# Reshaping a nanobody against MEC-6

The target is mechanosensory abnormality protein 6 (MEC-6) from Caenorhabditis elegans.

Target sequence: DLNKRVYNHTPGPCRVLTDNYKGTAGMTYVESQKRVYITLGYGRAHDLKTKTGIAFYKTNRTDGRSQQEMYDLIEMTINWNGYEYKKEFIPTGIDSYSSSNGRVLLYVINAHPNHQCIHFFQIVESSKLNHRKAICDPSFSSLQDIAVVGPDRLFVTNMAAFGRGWAQILEFSLQTGQGAVYYYDGSKLSTAASSLIAPTGIGYDAKRRILYVGSMIRESIFAYKVAKDTTLELLYEMMLLTSPIGVFVESKTGDIWIAAHPVIHESAWHYTHPENQNIHSPSQILRIRIQEEGNSWVTTEPYANDGATISASSSVVFTDEQMLIGSSFGRLLHCDLTHSYIT

Starting nanobody, numbered sequentially along the chain: QVQLQESGGGLVQPGGSLRLSCAASGFTFSDYWMSWVRQAPGEGREWVSTITESGDEKYYADSVKGRFTIARDNVKNTLYLLMDSLKSDDTAVYYCARDRWTEGYEEFDYWGQGTQVTVSS

The predicted pose of the binder on its target:
């Protein structure tokens, strides 16, 4: 039933960090740097004229910055190293790999409507990225999100085989599965899971070797065991009764944070009119704690809003009692968590 | 003709402090990340700390976080490691290393000869 009502609530005080960007679709947390990297621009919209880029938010609240500076975003400069990419860069899904000694690799989906790629970056100065390479396979029709499992080893979701348009509308209306999870092993791309129904967000629990994949149409999270040879074994499905778009896994606890669209047709309508500030779709954030793997879990809802503050949340990060919520349609929301929501 | 020369090591009691220095020459010091790496007797090399070109960001291994401070002086072409609250586990040869990360490589290409730090137990 798509007639769900959304009751506004927050986990503590919240504030909008920026109105200046036309989208904040994806985020990843780099613990070694205490930074959240955020992709900027209308990544899932058809408007290719919006300024795009990558920025970060510093999560350390005790580093001596003023109250106002604590919420600043810092934009990254990209050195493309002679890569001759002439199409617009429309960053959406993002994930990272941190090695010892401070080295961080960043992996970003370019969701250009006609030429989708995954770009590999090195973080080389406090605010500079060096481009290393891109993979742009013909199978990339609707890339959504990335989960990194090692240096240059990643899973990526492709939501529909037919890309965008009328064929995609028919695919989703019939609930047929043409989506996939692809795996890149550092040199070759392969299919890790196929025949999926609108896979979206993806997150990896390294300690348990479990990959979580959202299905927008099935309103579920699928949990896969990642074998030593990186093949995927489906373990179970967690029915959410809301459409998952973004998935974030806490490294310490294994808790799963989900950015969800509880009213998917309103999200779809806003996607077709991304610049219209009068169009709102509800934003919802869920937190799942696994009690017994495969058998029981506890779901709480730290945030819900009718869309007036932030429309159609697409990403979430939690760290250091702070929650960030991003959206393909703009704004970046920051909340302090002041209450326990796990019963 | 890249040269890295460490100094400042010595014998110190538990809880004591030392300041290590690394004089750099033969390259543009301010263009490179720099690191400290240590090697205890009979052990492999252990990364200790890294500092970016400008010194804007500093990174530490969990074993030394809160006790050691890395710094650089790009005018004097010198890298420092300030070590406080030293433990017997900190006993090692400490190496200054040039990081090739800004050139796109995940490796250290030049090392100093090392300076011995001994914390008596």
């Amino acid at each position: 039933d798509l007639n769900k009502r959304v009751y506004n609530h927050t986990p503590g005080p919240c504030r909008v960090l920026t109105d200046n960007y036309k989208g904040t679709a994806g985020m990843t947390y780099v613990e070694s740097q205490k930074r959240v990297y955020i992709t900027l621009g209308y990544g899932r919209a058809h408007d290719l004229k919006t300024k795009t880029g990558i920025a970060f938010y510093k999560t350390n609240r005790t580093d001596g910055r003023s109250q106002q500076e604590m919420y600043d975003l810092i934009e990254m400069t990209i050195n493309w190293n002679g890569y001759e990419y002439k199409k617009e860069f429309i960053p959406t899904g993002i994930d990272s790999y941190s090695s010892s000694n401070g080295r961080v690799l960043l992996y970003v989906i370019n969701a250009h409507p006609n030429h989708q790629c995954i770009h590999f970056f090195q973080i080389v100065e406090s605010s500079k990225l060096n481009h290393r390479k891109a993979i742009c396979d013909p199978s990339f029709s609707s890339l959504q999100d990335i989960a990194v499992v090692g240096p240059d080893r990643l899973f990526v979701t492709n939501m529909a085989a037919f890309g965008r348009g009328w064929a995609q509308i028919l695919e989703f209306s019939l609930q047929t599965g043409q989506g996939a999870v692809y795996y890149y092993d550092g040199s070759k791309l392969s299919t890790a899971a196929s025949s999926l129904i609108a896979p979206t967000g993806i997150g990896y629990d390294a300690k348990r070797r479990i990959l979580y994949v959202g299905s927008m149409i099935r309103e579920s999270i699928f949990a896969y065991k990642v074998a030593k040879d990186t093949t995927l074994e489906l373990l179970y499905e967690m029915m959410l009764l809301t459409s998952p778009i973004g998935v974030f896994v806490e490294s310490k606890t294994g808790d799963i944070w989900i950015a969800a669209h509880p009213v998917i047709h309103e999200s779809a309508w806003h996607y077709t009119h991304p610049e219209n500030q009068n169009i709102h779709s509800p934003s919802q954030i869920l937190r799942i704690r696994i009690q017994e793997e495969g058998n029981s879990w506890v779901t709480t809802e730290p945030y819900a809003n009718d869309g007036a503050t932030i429309s159609a949340s697409s990403s979430v990060v939690f760290t250091d009692e702070q929650m960030l919520i991003g959206s393909s349609f703009g704004r970046l929301l920051h909340c302090d968590l002041t209450h326990s929501y796990i019963t | 003709q890249v040269q890295l020369q460490e100094s400042g090591g010595g014998l110190v009691q538990p809880g004591g402090s030392l300041r290590l220095s690394c004089a750099a020459s033969g390259f543009t010091f301010s263009d490179y990340w720099m690191s400290w790496v240590r090697q205890a007797p009979g052990e492999g090399r252990e990364w200790v700390s890294t500092i970016t070109e400008s010194g804007d960001e500093k990174y530490y291994a969990d074993s030394v976080k809160g006790r050691f401070t890395i710094a650089r002086d790009n005018v004097k072409n010198t890298l420092y490691l300030l070590m406080d609250s030293l433990k017997s586990d900190d006993t090692a040869v400490y190496y200054c290393a040039r990081d090739r990360w800004t050139e796109g490589y995940e490796e250290f290409d030049y090392w100093g000869q090392g300076t011995q730090v001994t914390v008596s137990s």

Every structure and every effect on binding described here is predicted by computation rather than measured.

## Round 1: W101L and E106M

The starting nanobody has no reliable placement on the target, so its contacts are unknown. What happens when Trp101 and Glu106 in its CDR3 loop become leucine and methionine?

Predicted affinity stays just as poor. The nanobody still finds no definite site, and both mutations are dropped.

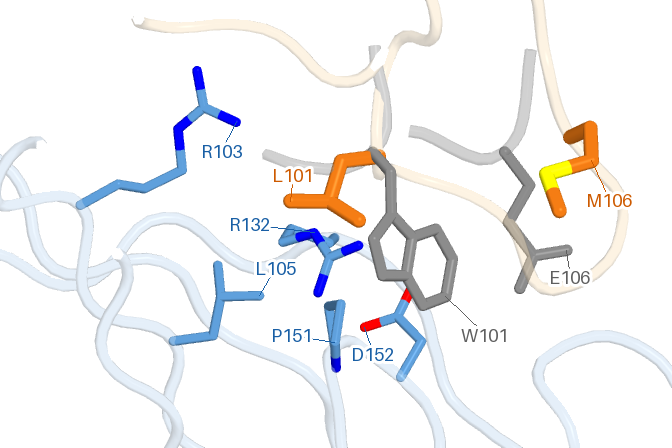
W101L and E106M near target Arg103, Leu105 and Arg132, with the old binder overlaid on the new pose, old side chains gray, new ones orange and target residues blue. Here and below, any dashes link polar atoms that lie close in one sampled model; the text counts only contacts that most of the models share.

## Round 2: E53K and E57S

What if two CDR2 glutamates, also without known partners, become lysine and serine?

The result is an equally poor predicted binder. Making this loop more positive does not settle its placement, and the starting sequence stands.

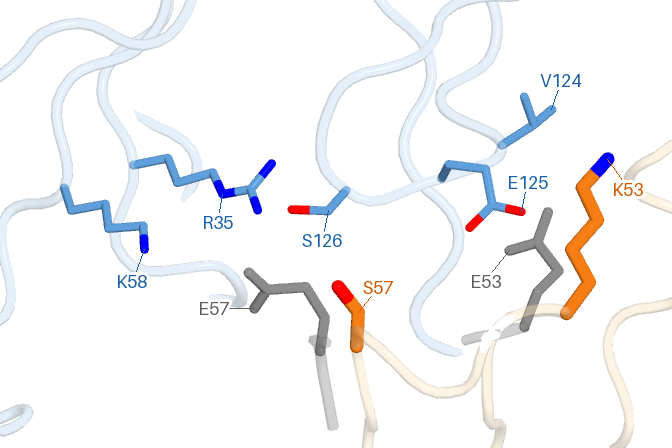
E53K and E57S with target Arg35, Val124, Glu125 and Ser126.

## Round 3: D31S and E106Q

Asp31 in CDR1 and Glu106 in CDR3 likewise have no assignable contacts. How does the nanobody fare with neutral, polar residues there?

Predicted affinity is far higher, and this becomes the best design so far. A defined complex appears, with Gln106 resting against target Arg103 and Ser31 making no lasting contact. Shedding negative charge may help, but neither mutation can be credited alone.

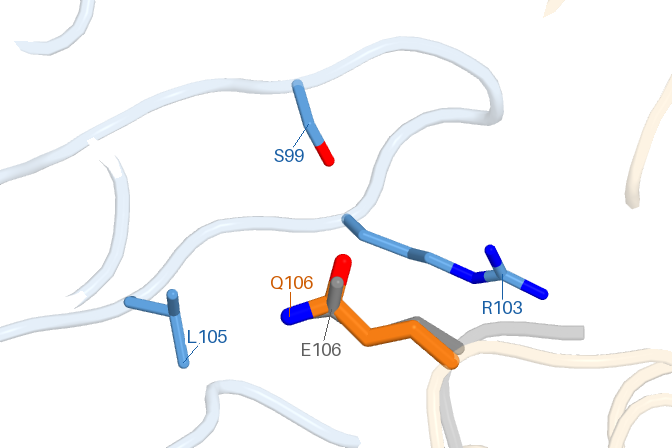
E106Q with target Ser99, Arg103 and Leu105.

## Round 4: S54M, E57T, Q106D and F108H

In CDR2, Ser54 hydrogen-bonds to target Glu125, while Glu57 forms a salt bridge with target Arg35 and touches Ser126. In CDR3, Gln106 lies against target Arg103, and Phe108 grazes that arginine and Asn101. What does replacing all four do?

The modelled interaction gets much weaker, and the mutations are discarded. The nanobody no longer has a dependable position, plausibly because methionine cannot supply serine's hydroxyl and threonine cannot form the salt bridge.

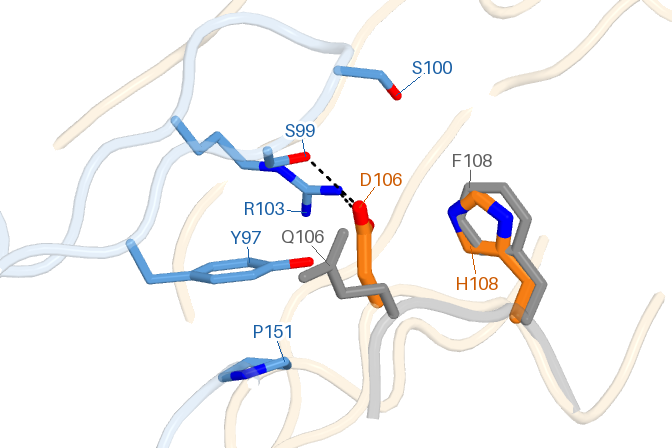
Q106D and F108H near target Ser99, Ser100 and Arg103, with the old binder overlaid on the new pose.

## Round 5: T50Q and E53K

CDR2's Thr50 brushes target Asn101, and Glu53 sits against target Glu125, acid beside acid. What follows from glutamine at 50 and lysine at 53?

The pair is predicted to diminish binding sharply and is not kept. Lysine looks like a natural partner for Glu125, yet no credible complex forms. The larger Gln50 might crowd the interface, or lysine might fit badly.

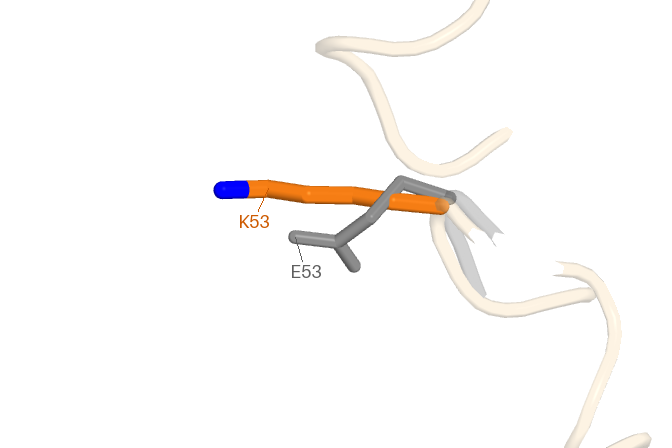
E53K, with the old binder overlaid on the new pose and no target residue near enough to draw.

## Round 6: S30K, S35T, E53Q and Q106E

CDR1's Ser30 and Ser35 have no stable partners, while the binder's Glu53 adjoins target Glu125 and its Gln106 leans on target Arg103. What if both serines change, position 53 loses its charge and position 106 regains one?

This is a far better predicted binder, and all four mutations carry forward. Gln53 still lies against Glu125, presumably without the repulsion. Glu106 adds a salt bridge to Arg103 and hydrogen bonds to target Ser99 and Ser100, including the latter's backbone, although binder Trp101 loses touch with target Val104. Better charge matching is a likely explanation, but the individual contributions are unresolved.

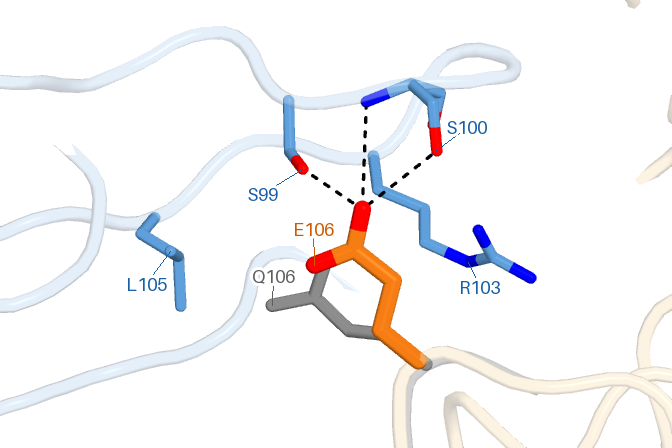
Q106E with target Ser99, Ser100, Arg103 and Leu105.

## Round 7: K30S and S31T

Neither Lys30 nor Ser31 in CDR1 consistently reaches the target. Does it matter if they become serine and threonine?

Predicted affinity is about the same, so the round 6 design stays. Binder Trp101 gains a hydrogen bond from its backbone to target Gln122, while Glu106 loses its bonds to target Ser99 and Ser100. These shifts may cancel, or simply count for little.

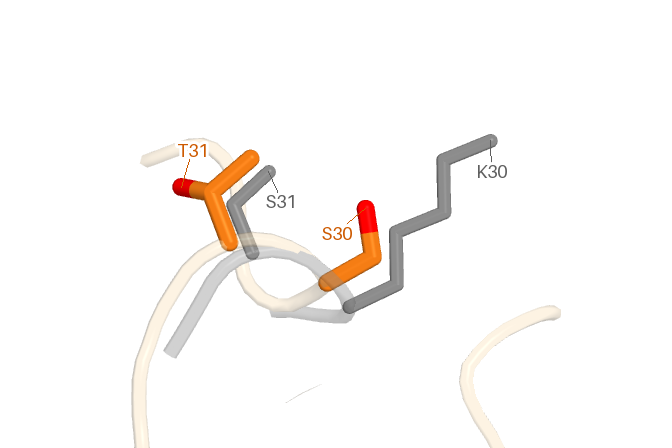
K30S and S31T, with no target residue near enough to draw.

## Round 8: S54H, D56N, Y59T and T102I

In CDR2, Ser54 hydrogen-bonds to target Glu125, Asp56 sits near that same acid while bonding to the backbone of target Ser126, and Tyr59 covers target Gly102. CDR3's Thr102 touches target Val124 and bonds through its backbone to target Asn130. How does this set of replacements fare?

It is expected to reduce affinity greatly and is set aside. No trustworthy placement remains. Any relief from neutralizing Asp56 may be outweighed by histidine's bulk at 54 or the loss of the tyrosine ring.

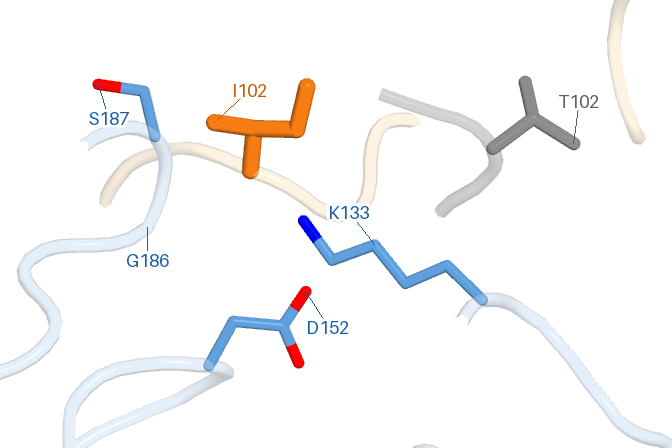
T102I near target Lys133, Asp152 and Ser187, with the old binder overlaid on the new pose.

## Round 9: K30S, S31T and E107D

CDR3's Glu107 only skims target Arg103. What if it is shortened to aspartate, alongside the two CDR1 mutations at positions without steady contacts?

The modelled interaction is essentially unchanged, and nothing is adopted. Asp107 skims Arg103 too. The contact shifts of round 7 recur, and binder Tyr59 and Trp101 now meet target Asn101 and Val104, respectively. Either acid seems acceptable at this edge.

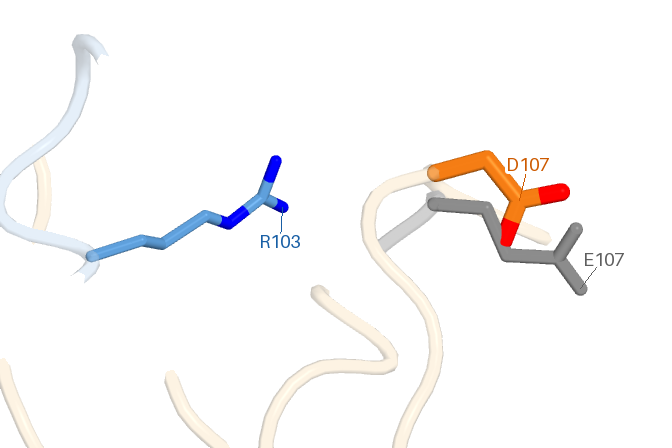
E107D with target Arg103.

## Round 10: T52G, T102E and E106Q

CDR2's Thr52 lightly touches target Val124 and Glu125. In CDR3, Thr102 engages target Val124 and Asn130, and Glu106 holds target Ser99, Ser100 and Arg103. What do glycine, glutamate and glutamine bring?

They make a much poorer predicted binder, with no settled position, and are dropped. Glycine may loosen CDR2, and a charge may sit badly against nonpolar Val124. Gln106 gives up a salt bridge, but it allows a defined complex in round 3, so it is unlikely to be the whole cause.

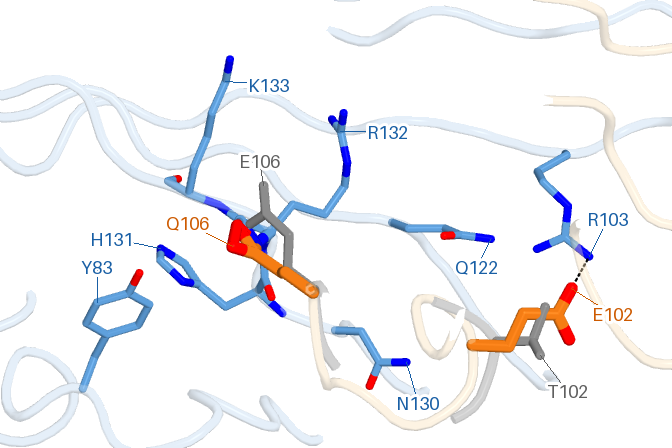
E106Q and T102E near target Arg103, Gln122 and Asn130, with the old binder overlaid on the new pose.

## Round 11: K30S and K58T

Lys30 in CDR1 and Lys58 in CDR2 have no persistent target contacts. What does removing both positive charges do?

Predicted affinity hardly moves. The new residues find no partners either, and round 6 still provides the best design so far.

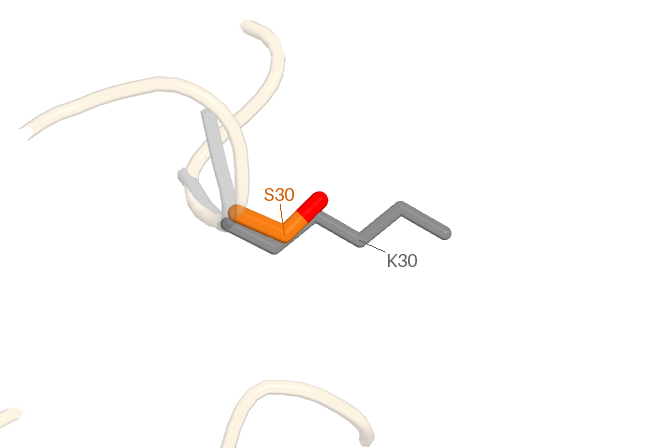
K30S, with no target residue within drawing range.

## Round 12: K30S, T35S, K58T and K65E

Suppose the same two mutations are joined by changes to CDR1's Thr35 and framework Lys65, which also lack regular contacts. What is the effect?

The combination is predicted to boost binding and becomes the best design so far. None of the new residues engages the target, though a hydrogen bond to target Ser126 passes from binder Glu57 to Asp56. The contacts do not explain the gain. Comparison with round 11 points toward T35S, K65E or their interplay with the other two.

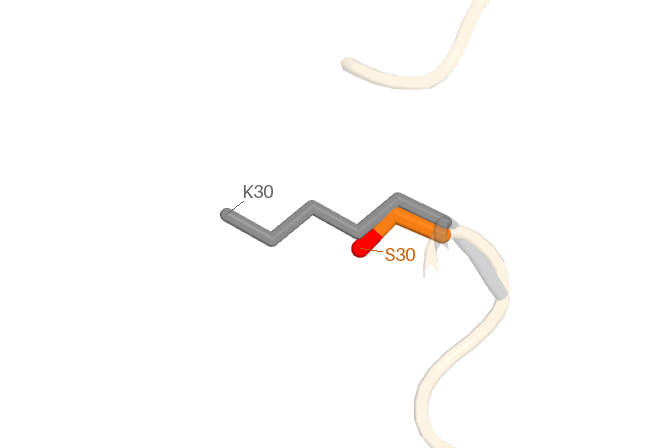
Binder position 30 in K30S, with no target residue near enough to show.

## Round 13: T50N, E106L and E107Y

Binder Thr50 and Glu107 make glancing contact with target Asn101 and Arg103, respectively, while Glu106 bonds to target Ser99, Ser100 and Arg103. What happens with asparagine at 50, leucine at 106 and tyrosine at 107?

Predicted affinity is far lower, the placement becomes uncertain, and the mutations are left behind. Leucine's side chain can make none of glutamate's polar bonds, and removing both acids beside an arginine is probably costly. Asn50 may also contribute.

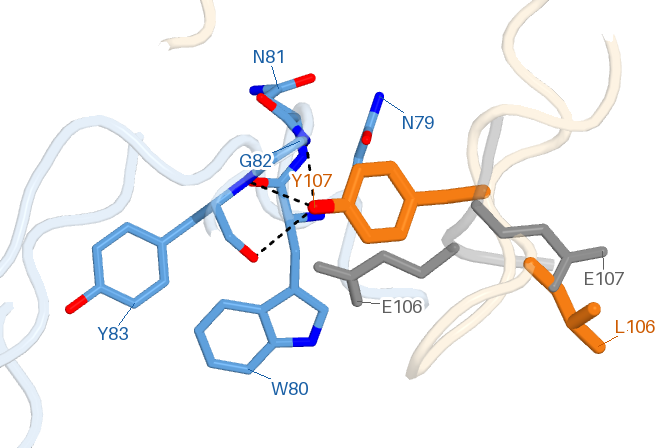
E107Y and E106L near target Asn79, Trp80 and Tyr83, with the old binder overlaid on the new pose.

## Round 14: T58K and E107D

Binder Thr58 has no steady partner, and Glu107 just reaches target Arg103. What comes of restoring the lysine and shortening the acid?

The modelled interaction is about as strong as before, so neither mutation is retained. Lys58 stays unengaged and Asp107 remains marginal. Binder Gln53 gains a hydrogen bond from its backbone to target Glu125, while Glu106 loses a bond to target Ser100 and its salt bridge with Arg103. That bridge may therefore not be indispensable.

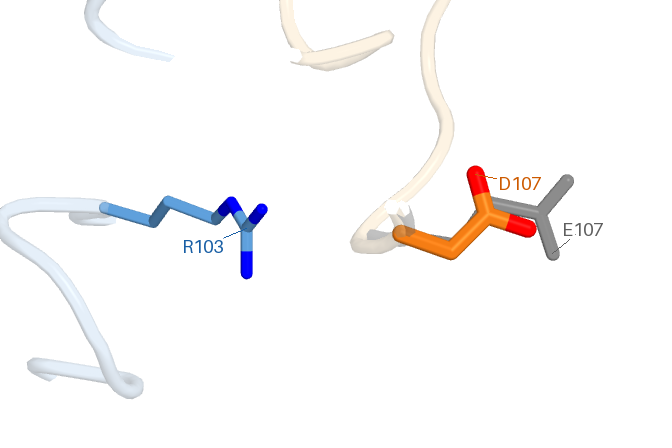
E107D beside target Arg103.

## What the predictions favor

The best design overall comes from round 12. It is a far better predicted binder than the start, from which it differs by D31S, E53Q, K58T and K65E.

Final sequence: QVQLQESGGGLVQPGGSLRLSCAASGFTFSSYWMSWVRQAPGEGREWVSTITQSGDETYYADSVEGRFTIARDNVKNTLYLLMDSLKSDDTAVYYCARDRWTEGYEEFDYWGQGTQVTVSS

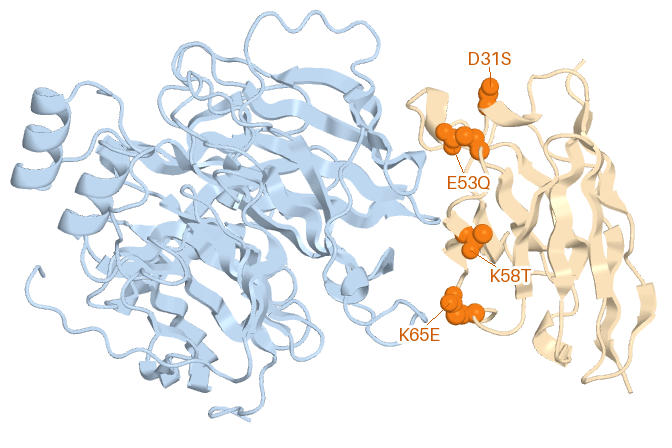
The whole final complex, with the target pale blue, the binder pale orange and side chains that differ from the start as orange spheres.

The modelled interface rests on aromatic binder residues. Trp33 lies against target Gly102, Arg103 and Val124, and Trp101 against target Arg103, Leu105, Gln122 and Val124, each also hydrogen-bonding to the target's backbone. Binder Trp47 and Tyr59 cover the target loop at Asn101 and Gly102. Their importance is inferred from the structure, since none is mutated alone.

Around this core, the predictions favor acids facing the target's arginines: binder Asp99 and Glu106 at Arg103, and Glu57 at Arg35. Beside target Glu125 and Ser126, they favor a CDR2 with neutral Gln53 and small hydrogen-bonding residues, Ser54 and Asp56. Uncharged Thr102 appears to suit target Val124. Binder positions 30, 58 and 107 tolerate the modest swaps tried, and every well-placed design has serine or threonine at 31.

The predictions disfavor combinations that enlarge binder Thr50 or Ser54, replace Thr102, or put hydrophobic residues at both 106 and 107. Each of these warnings comes from mutations made together, so it applies most firmly to the combination tried.